# Nanobody substitutions against a DUF2147 domain-containing protein

The target was a DUF2147 domain-containing protein.

Target sequence: MKLLVIAFALSAASAPAFASDSVHGLWLTEAGTGTVRVADCGDGTPCGIIETAEIPDGEPATDVNNADPAKRNEPIIGLTMLDGFEQSGDKWKKGRIYNPEDGKSYKSSIQLDDDPGVLKVKGCIAFLCQTQRWTRVEE

Starting nanobody, numbered sequentially along the chain: QVQLVESGGGLVRTGGSLRLSCAASGSIFSPLTFKWYRQAPGLQREWIATITSGGNITYASSVEGRFTGSRENEETVYLYLNNLEPEDTAVYYCEVRVPPFGLRYWGQGTQVTVSS

Predicted starting complex, target first:
């Protein structure tokens, strides 16, 4: 009796939970000057945390332009850059992108490109928008 | 394409003053955040001041009290250099950061030389 092996081989094809079809991962910004780790905020929505950043010599490595004086000594590396998203199909909308250069947040949406190695990150000021293409960093 | 032009550099004696200006053009996003840097020969570029899109101004401790930034309008800022010392001799650079991502654009720089 040699029955058992076939059933397991068919089940292995049902692994649709691959991270490559998700906004989660480590992403290199379009300019190549920093990386952002996108992961679950703890509520099923994505958060982006600054993991690495190219900070020019002489410039502060802390959040000095933050509107809250109590936060101005916090390192830029480790800041939440992306949060507050609502899911809409394959897109995450109505989120926030934080810019430490002016201490301001902007409306944001994120979505995988057709190439899952690319994350489209949109930032808007009112209805004027710009989209960056962040590339997945293999780990 | 955003373009930046710095001006106002020159030769002054110790204790003298200069006004630097930086004018940006070509951005559809405003207001811009401006930064001032300087670089002496053989040294790393040093951050001097930030004039945010909201109008707030922050300074490096090395120049606070002597240098004053101001925003004329959405595309033009000044840096007033007072009580200049020979150690202030450098090329002064303007950088603009374009919202919402803070994309960087640099000027060509303006030379400030402080004689003894």
């Amino acid at each position: 009796m040699k029955l058992l092996v076939i059933a397991f081989a068919l089940s292995a094809a049902s692994a649709p939970a691959f991270a490559s079809d998700s906004v989660h991962g480590l992403w290199l910004t379009e300019a190549g000057t920093g990386t952002v780790r996108v992961a679950d905020c703890g509520d099923g929505t994505p958060c982006g945390i600054i993991e690495t950043a190219e900070i020019p010599d002489g410039e502060p490595a802390t959040d000095v332009n933050n509107a809250d004086p109590a936060k101005r000594n916090e390192p830029i590396i480790g800041l939440t850059m992306l949060d507050g998203f609502e899911q809409s199909g394959d897109k995450w909308k109505k989120g926030r992108i934080y810019n430490p250069e002016d201490g301001k947040s902007y409306k944001s949406s994120i979505q995988l490109d057709d190439d899952p190695g690319v994350l489209k990150v949109k930032g808007c000021i009112a209805f004027l928008c710009q989209t960056q293409r962040w590339t997945r960093v293999e780990e | 394409q955003v373009q930046l032009v710095e001006s106002g550099g020159g030769l002054v004696r110790t204790g003298g003053s200069l006004r630097l200006s930086c004018a940006a053009s070509g951005s559809i996003f405003s207001p811009l955040t401006f930064k001032w840097y300087r670089q002496a020969p053989g040294l790393q570029r040093e951050w001097i001041a930030t004039i945010t899109s909201g109008g707030n101004i922050t300074y490096a401790s090395s120049v606070e009290g002597r240098f004053t930034g101001s925003r004329e309008n959405e595309e033009t800022v000044y840096l007033y250099l007072n009580n200049l010392e020979p150690e202030d001799t450098a090329v002064y650079y303007c950088e603009v950061r374009v919202p919402p991502f803070g994309l960087r654009y640099w000027g060509q720089g303006t030379q400030v030389t402080v004689s003894s």

All structures and effects here were computed predictions, not measurements.

## 1. Positions 35, 58 and 101

With K to H at position 35, T to N at 58 and F to H at 101, predicted binding was strongly disfavoured. Binder K35 had formed a salt bridge with target E59, while binder F101 had rested against target I97, V121, K122, G123, Q130 and Q132. The variant could not be placed reliably, leaving its contacts unknown.

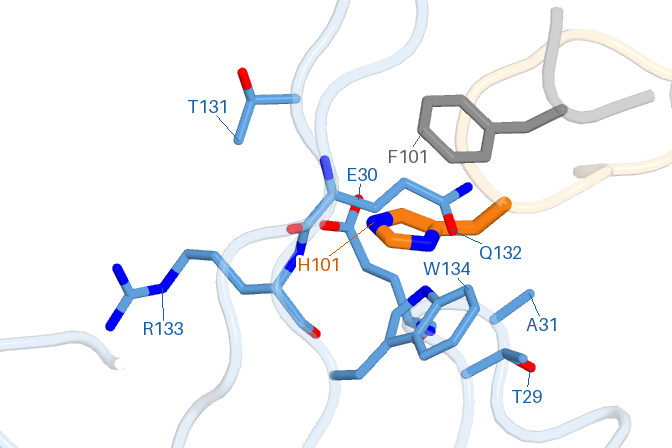
F to H at position 101, overlaid on the earlier pose near target Q132 and W134, with the old side chain gray, the new orange and target residues blue. Only one of the repeated predictions is pictured each time, with dashes for its possible hydrogen bonds; the text counts only contacts that most of the models share.

## 2. Positions 29 and 101

The binder received F to M at position 29 and F to H at 101, and its modelled grip loosened greatly. Binder M29 kept target I125 and L128 but lost C129 and Q130. The histidine hydrogen-bonded to the target backbone but lost target I97, suggesting that polar bonds were a poor replacement for hydrophobic packing.

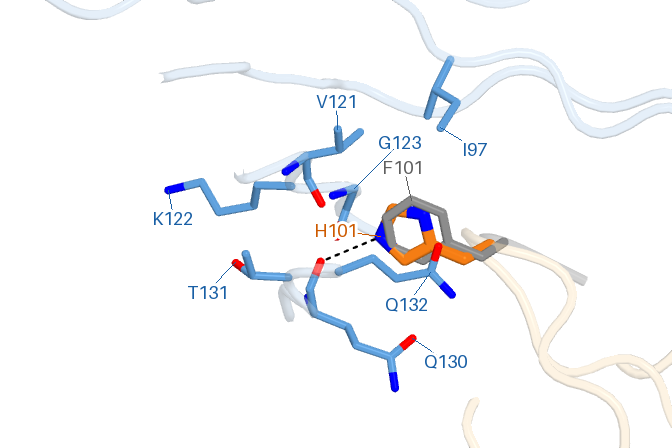
F to H at position 101, beside target I97, V121, G123 and Q130.

## 3. Positions 28 and 56

Introduced together, I to R at position 28 and N to R at 56 improved predicted affinity, giving a new incumbent. Position 28 still only grazed target L128. Position 56 in CDR2, previously unengaged, hydrogen-bonded to the backbone of target V64 and lay against N65 and R72. Arginine's reach probably outweighed repulsion from that nearby positive charge.

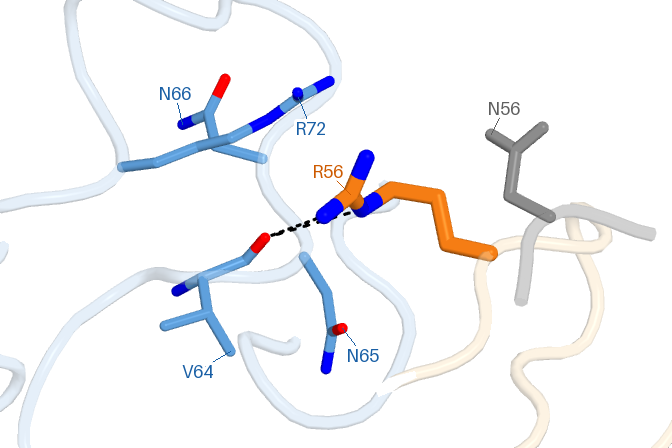
N to R at position 56, with target V64, N65 and R72.

## 4. Positions 29, 101 and 102

Modelling suggested that F to I at position 29, F to H at 101 and G to T at 102 loosened binding sharply. The phenylalanines had covered target I125, L128, I97 and V121, among others. No dependable pose emerged to explain the drop, although histidine at 101 again accompanied a large loss.

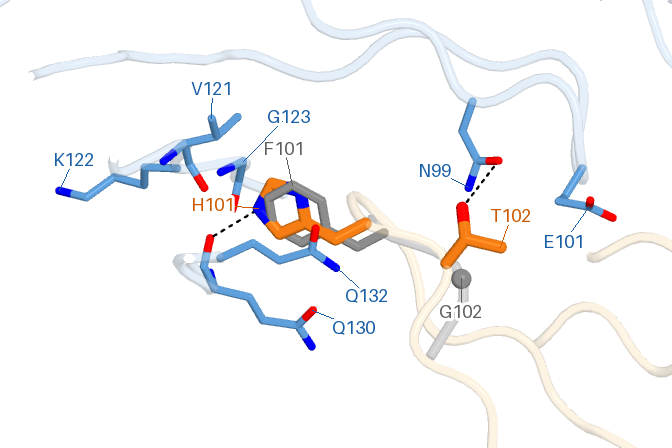
F to H at position 101 and G to T at 102, near target N99, V121 and Q130.

## 5. Positions 54, 102 and 104

For G to W at position 54, G to S at 102 and R to S at 104, predicted binding improved, and all three were kept. Where glycine had only brushed target K104, tryptophan lay against A67 and K104 and hydrogen-bonded to the D102 backbone. Binder S102 and R97 gained packing with target E101, while binder position 104 stayed unengaged. Replacing the glycines plausibly filled unused space.

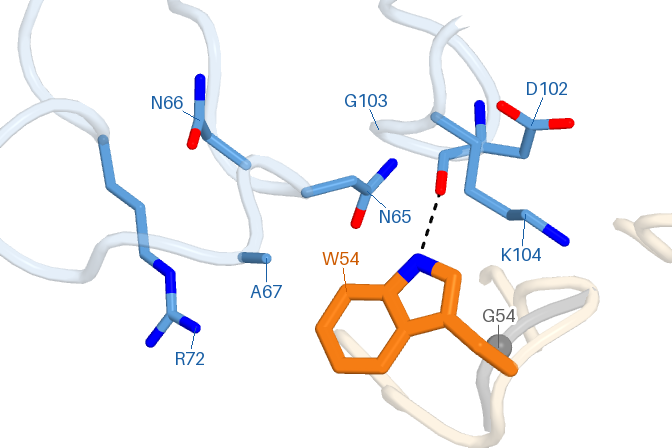
G to W at position 54, with target A67, D102 and K104.

## 6. Positions 28, 100 and 101

R to F at position 28, P to L at 100 and F to Y at 101 were expected to lower affinity. Leucine reached more of the target than proline had, but tyrosine retained only target Q130, and position 28 lost its faint contacts. The added hydroxyl or the loss of proline's rigidity may have reseated CDR3.

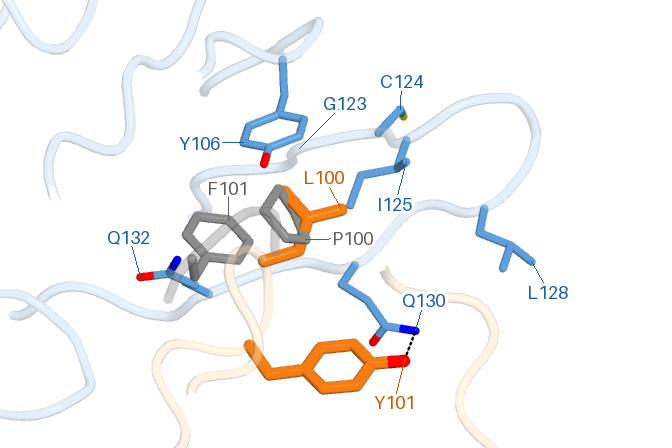
P to L at position 100 and F to Y at 101, near target Y106, I125 and Q130.

## 7. Positions 29 and 100

Under F to H at position 29 and P to G at 100, the computed interaction was disfavoured. Histidine gave up target I125, L128, C129 and Q130, and glycine merely skimmed target Y106 and G123, where proline had packed. Binder P99 and F101 each lost a hydrophobic contact too, consistent with a floppier loop.

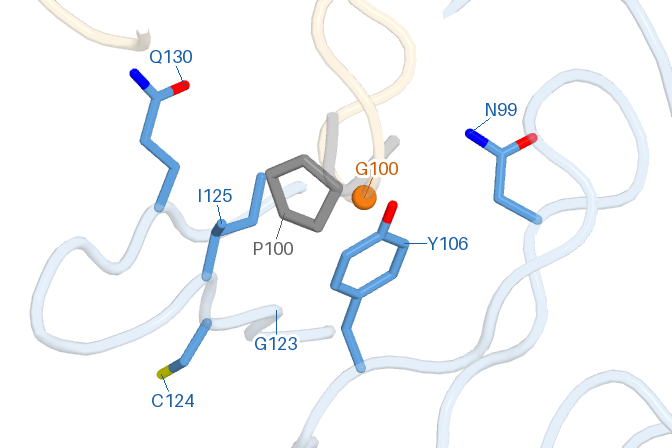
P to G at position 100, beside target Y106 and G123.

## 8. Positions 33, 52 and 103

The binder was altered by T to Q at position 33, T to N at 52 and L to T at 103, which greatly loosened its predicted grip. Glutamine found the backbone of target E101, but position 52 lost its packing against target N65 and D102. Binder R56 and R97 also shed contacts, so the disturbance apparently spread. Position 103 remained peripheral.

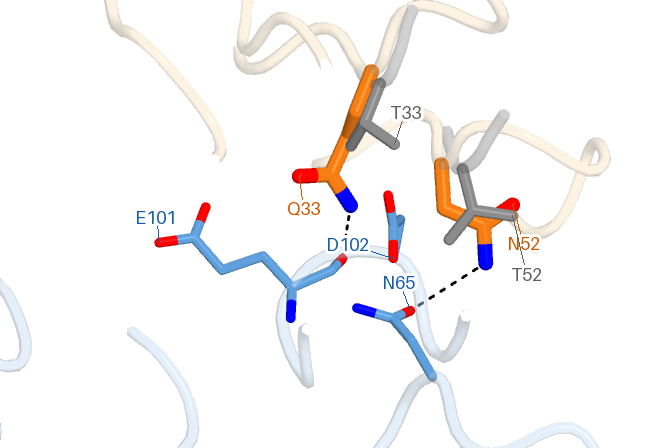
T to N at position 52 and T to Q at 33, with target N65, E101 and D102.

## 9. Positions 56 and 97

R to N at position 56 and R to H at 97 compromised computed affinity. Asparagine kept the bond to target V64 but no longer lay against N65 or R72. Histidine still touched target E101 without the salt bridge, as fits a shorter, mostly neutral side chain. Either loss could have mattered.

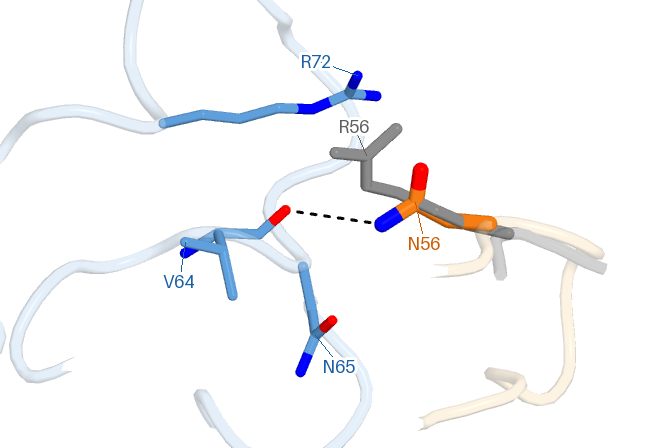
R to N at position 56, near target V64, N65 and R72.

## 10. Positions 54 and 97

The modelled complex suggested that W to Y at position 54 and R to A at 97 weakened binding severely. Tyrosine preserved packing with target A67 and K104, though its hydrogen bonding shifted from D102 to N65 and N66. Alanine could not pair with target E101, making that lost salt bridge the likelier cause.

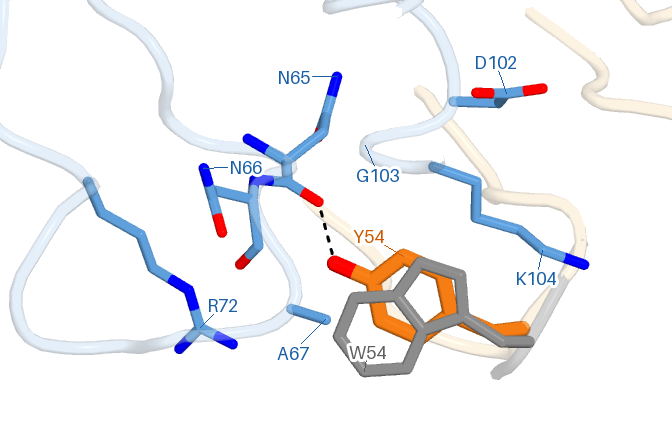
W to Y at position 54, among target N65, N66, A67 and K104.

## 11. Positions 52 and 53

With T to Y at position 52 and S to T at 53, predicted binding persisted about unchanged, and the incumbent stayed. Tyrosine exchanged target D102 for V64, E101 and a hydrogen bond to E59, while position 53 remained marginal. Binder Y37 lost its own bond to target E59, so gains and losses may have cancelled.

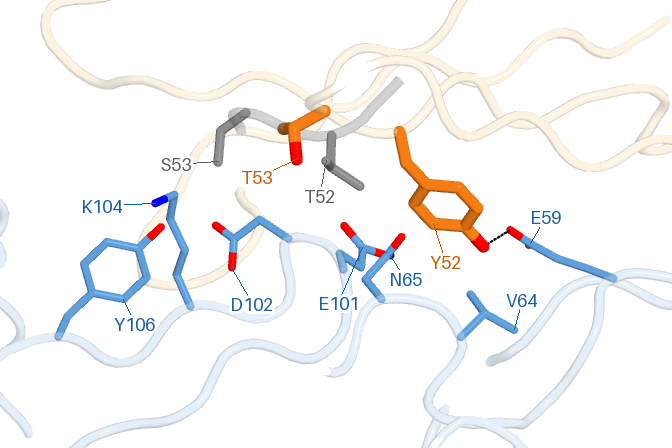
T to Y at position 52 and S to T at 53, with target E59, N65 and D102.

## 12. Positions 31 and 33

P to A at position 31 and T to I at 33 were expected to raise affinity, and this variant became the incumbent. Alanine met target I125, which proline had not, and isoleucine turned glancing contacts with target E101 and D102 into packing. New hydrogen bonds joined binder S53 to target D102 and binder P99 to target Q130, suggesting a closer fit beyond CDR1.

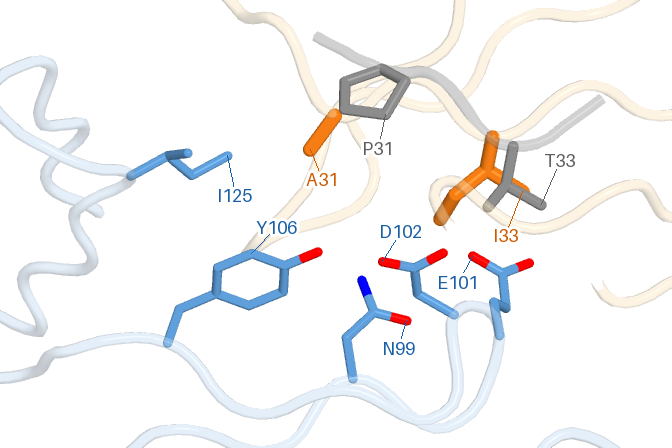
P to A at position 31 and T to I at 33, near target E101, D102 and I125.

## 13. Positions 31 and 101

Under A to S at position 31 and F to L at 101, the predicted interaction was essentially unaffected, and neither substitution was kept. Serine lost target I125. Leucine retained target I97, G123, Q130 and Q132 and added hydrogen bonds through its backbone, implying that position 101 needed hydrophobicity more than an aromatic ring.

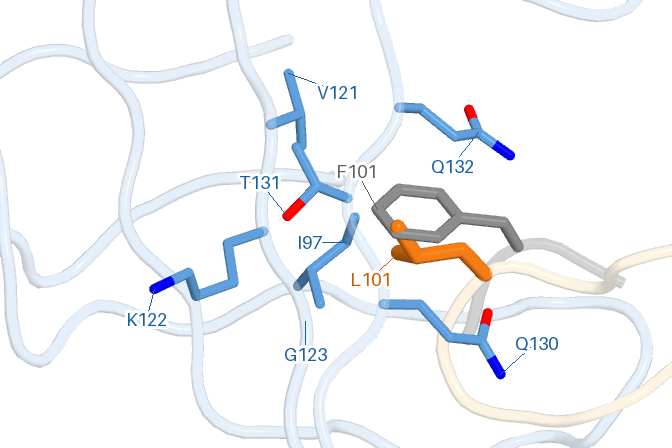
F to L at position 101, beside target I97, G123, Q130 and Q132.

## 14. Positions 35, 53 and 102

The binder took K to E at position 35, S to R at 53 and S to E at 102, and its computed grip became far weaker. Lysine had paired with target E59 and E101, so reversing its charge probably caused repulsion. The serines had hydrogen-bonded to target D102, N99 and E101. Without a trustworthy pose, the cause stayed uncertain.

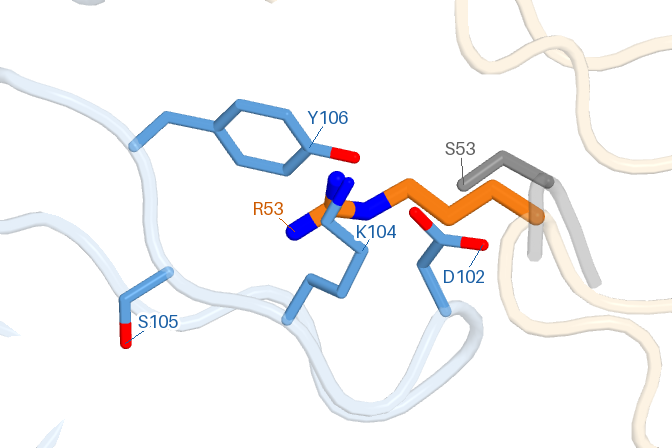
S to R at position 53, overlaid on the earlier pose near target D102 and K104.

## 15. Positions 28, 29 and 102

R to L at position 28, F to A at 29 and S to E at 102 roughly conserved predicted affinity, leaving the incumbent in place. Leucine made no lasting contact, and alanine lost target Q130. Glutamate traded bonds with target N99 and E101 for target Q132 and the backbone of target A31. Its tolerance here pointed to position 35 or 53 for the previous drop.

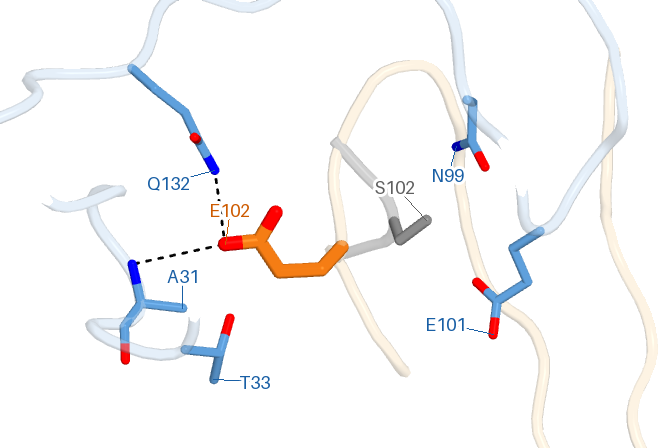
S to E at position 102, with target A31, N99, E101 and Q132.

## 16. Positions 33 and 58

Modelling suggested that I to R at position 33 and T to S at 58 greatly loosened binding. Arginine kept the packing with target E101 and D102 and added a salt bridge to E101, while serine swapped target V64 for a hydrogen bond to N65. Binder P100 lost target I97, but these contacts did not explain so large a drop.

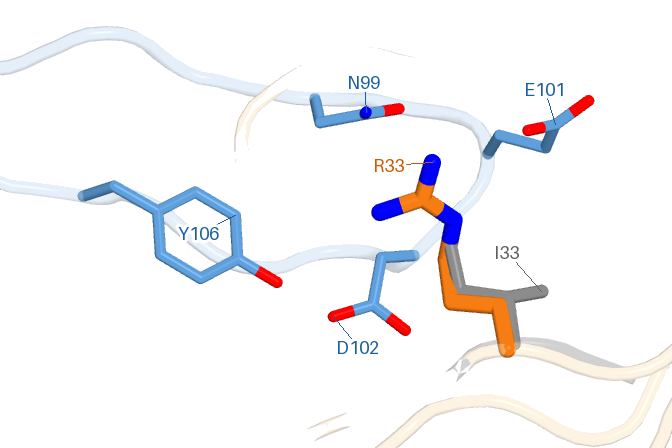
I to R at position 33, beside target E101 and D102.

## The resulting design and what the target favoured

Variant 12 was the best overall, with predicted binding far better than at the start. It carried the substitutions from variants 3, 5 and 12.

Final sequence: QVQLVESGGGLVRTGGSLRLSCAASGSRFSALIFKWYRQAPGLQREWIATITSWGRITYASSVEGRFTGSRENEETVYLYLNNLEPEDTAVYYCEVRVPPFSLSYWGQGTQVTVSS

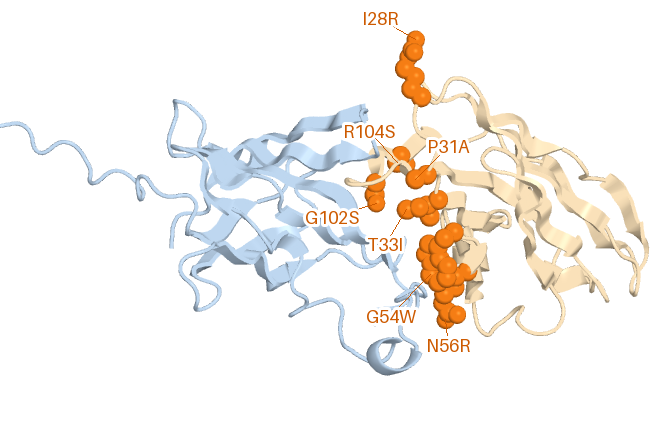
The final complex, with the target pale blue, the binder pale orange and substituted side chains as orange spheres.

The predictions favoured a nonpolar CDR3 tip, with binder P99 and P100 against target Y106 and phenylalanine or leucine at 101 against target I97 and G123. They also favoured positive charges at binder positions 35 and 97, facing the acidic patch of target E59 and E101.

Around that core, the preferred binder had a small A31 at target I125, a branched I33 over target E101 and D102, a broad W54 against target A67 and K104, and a long R56 reaching target V64. Serines at 53 and 102 supplied hydrogen bonds. Because substitutions always came in groups, these individual roles remained inferences.

The predictions argued against histidine at 101, replacing P100, removing either salt-bridging charge, or assuming that another salt bridge from position 33 would help.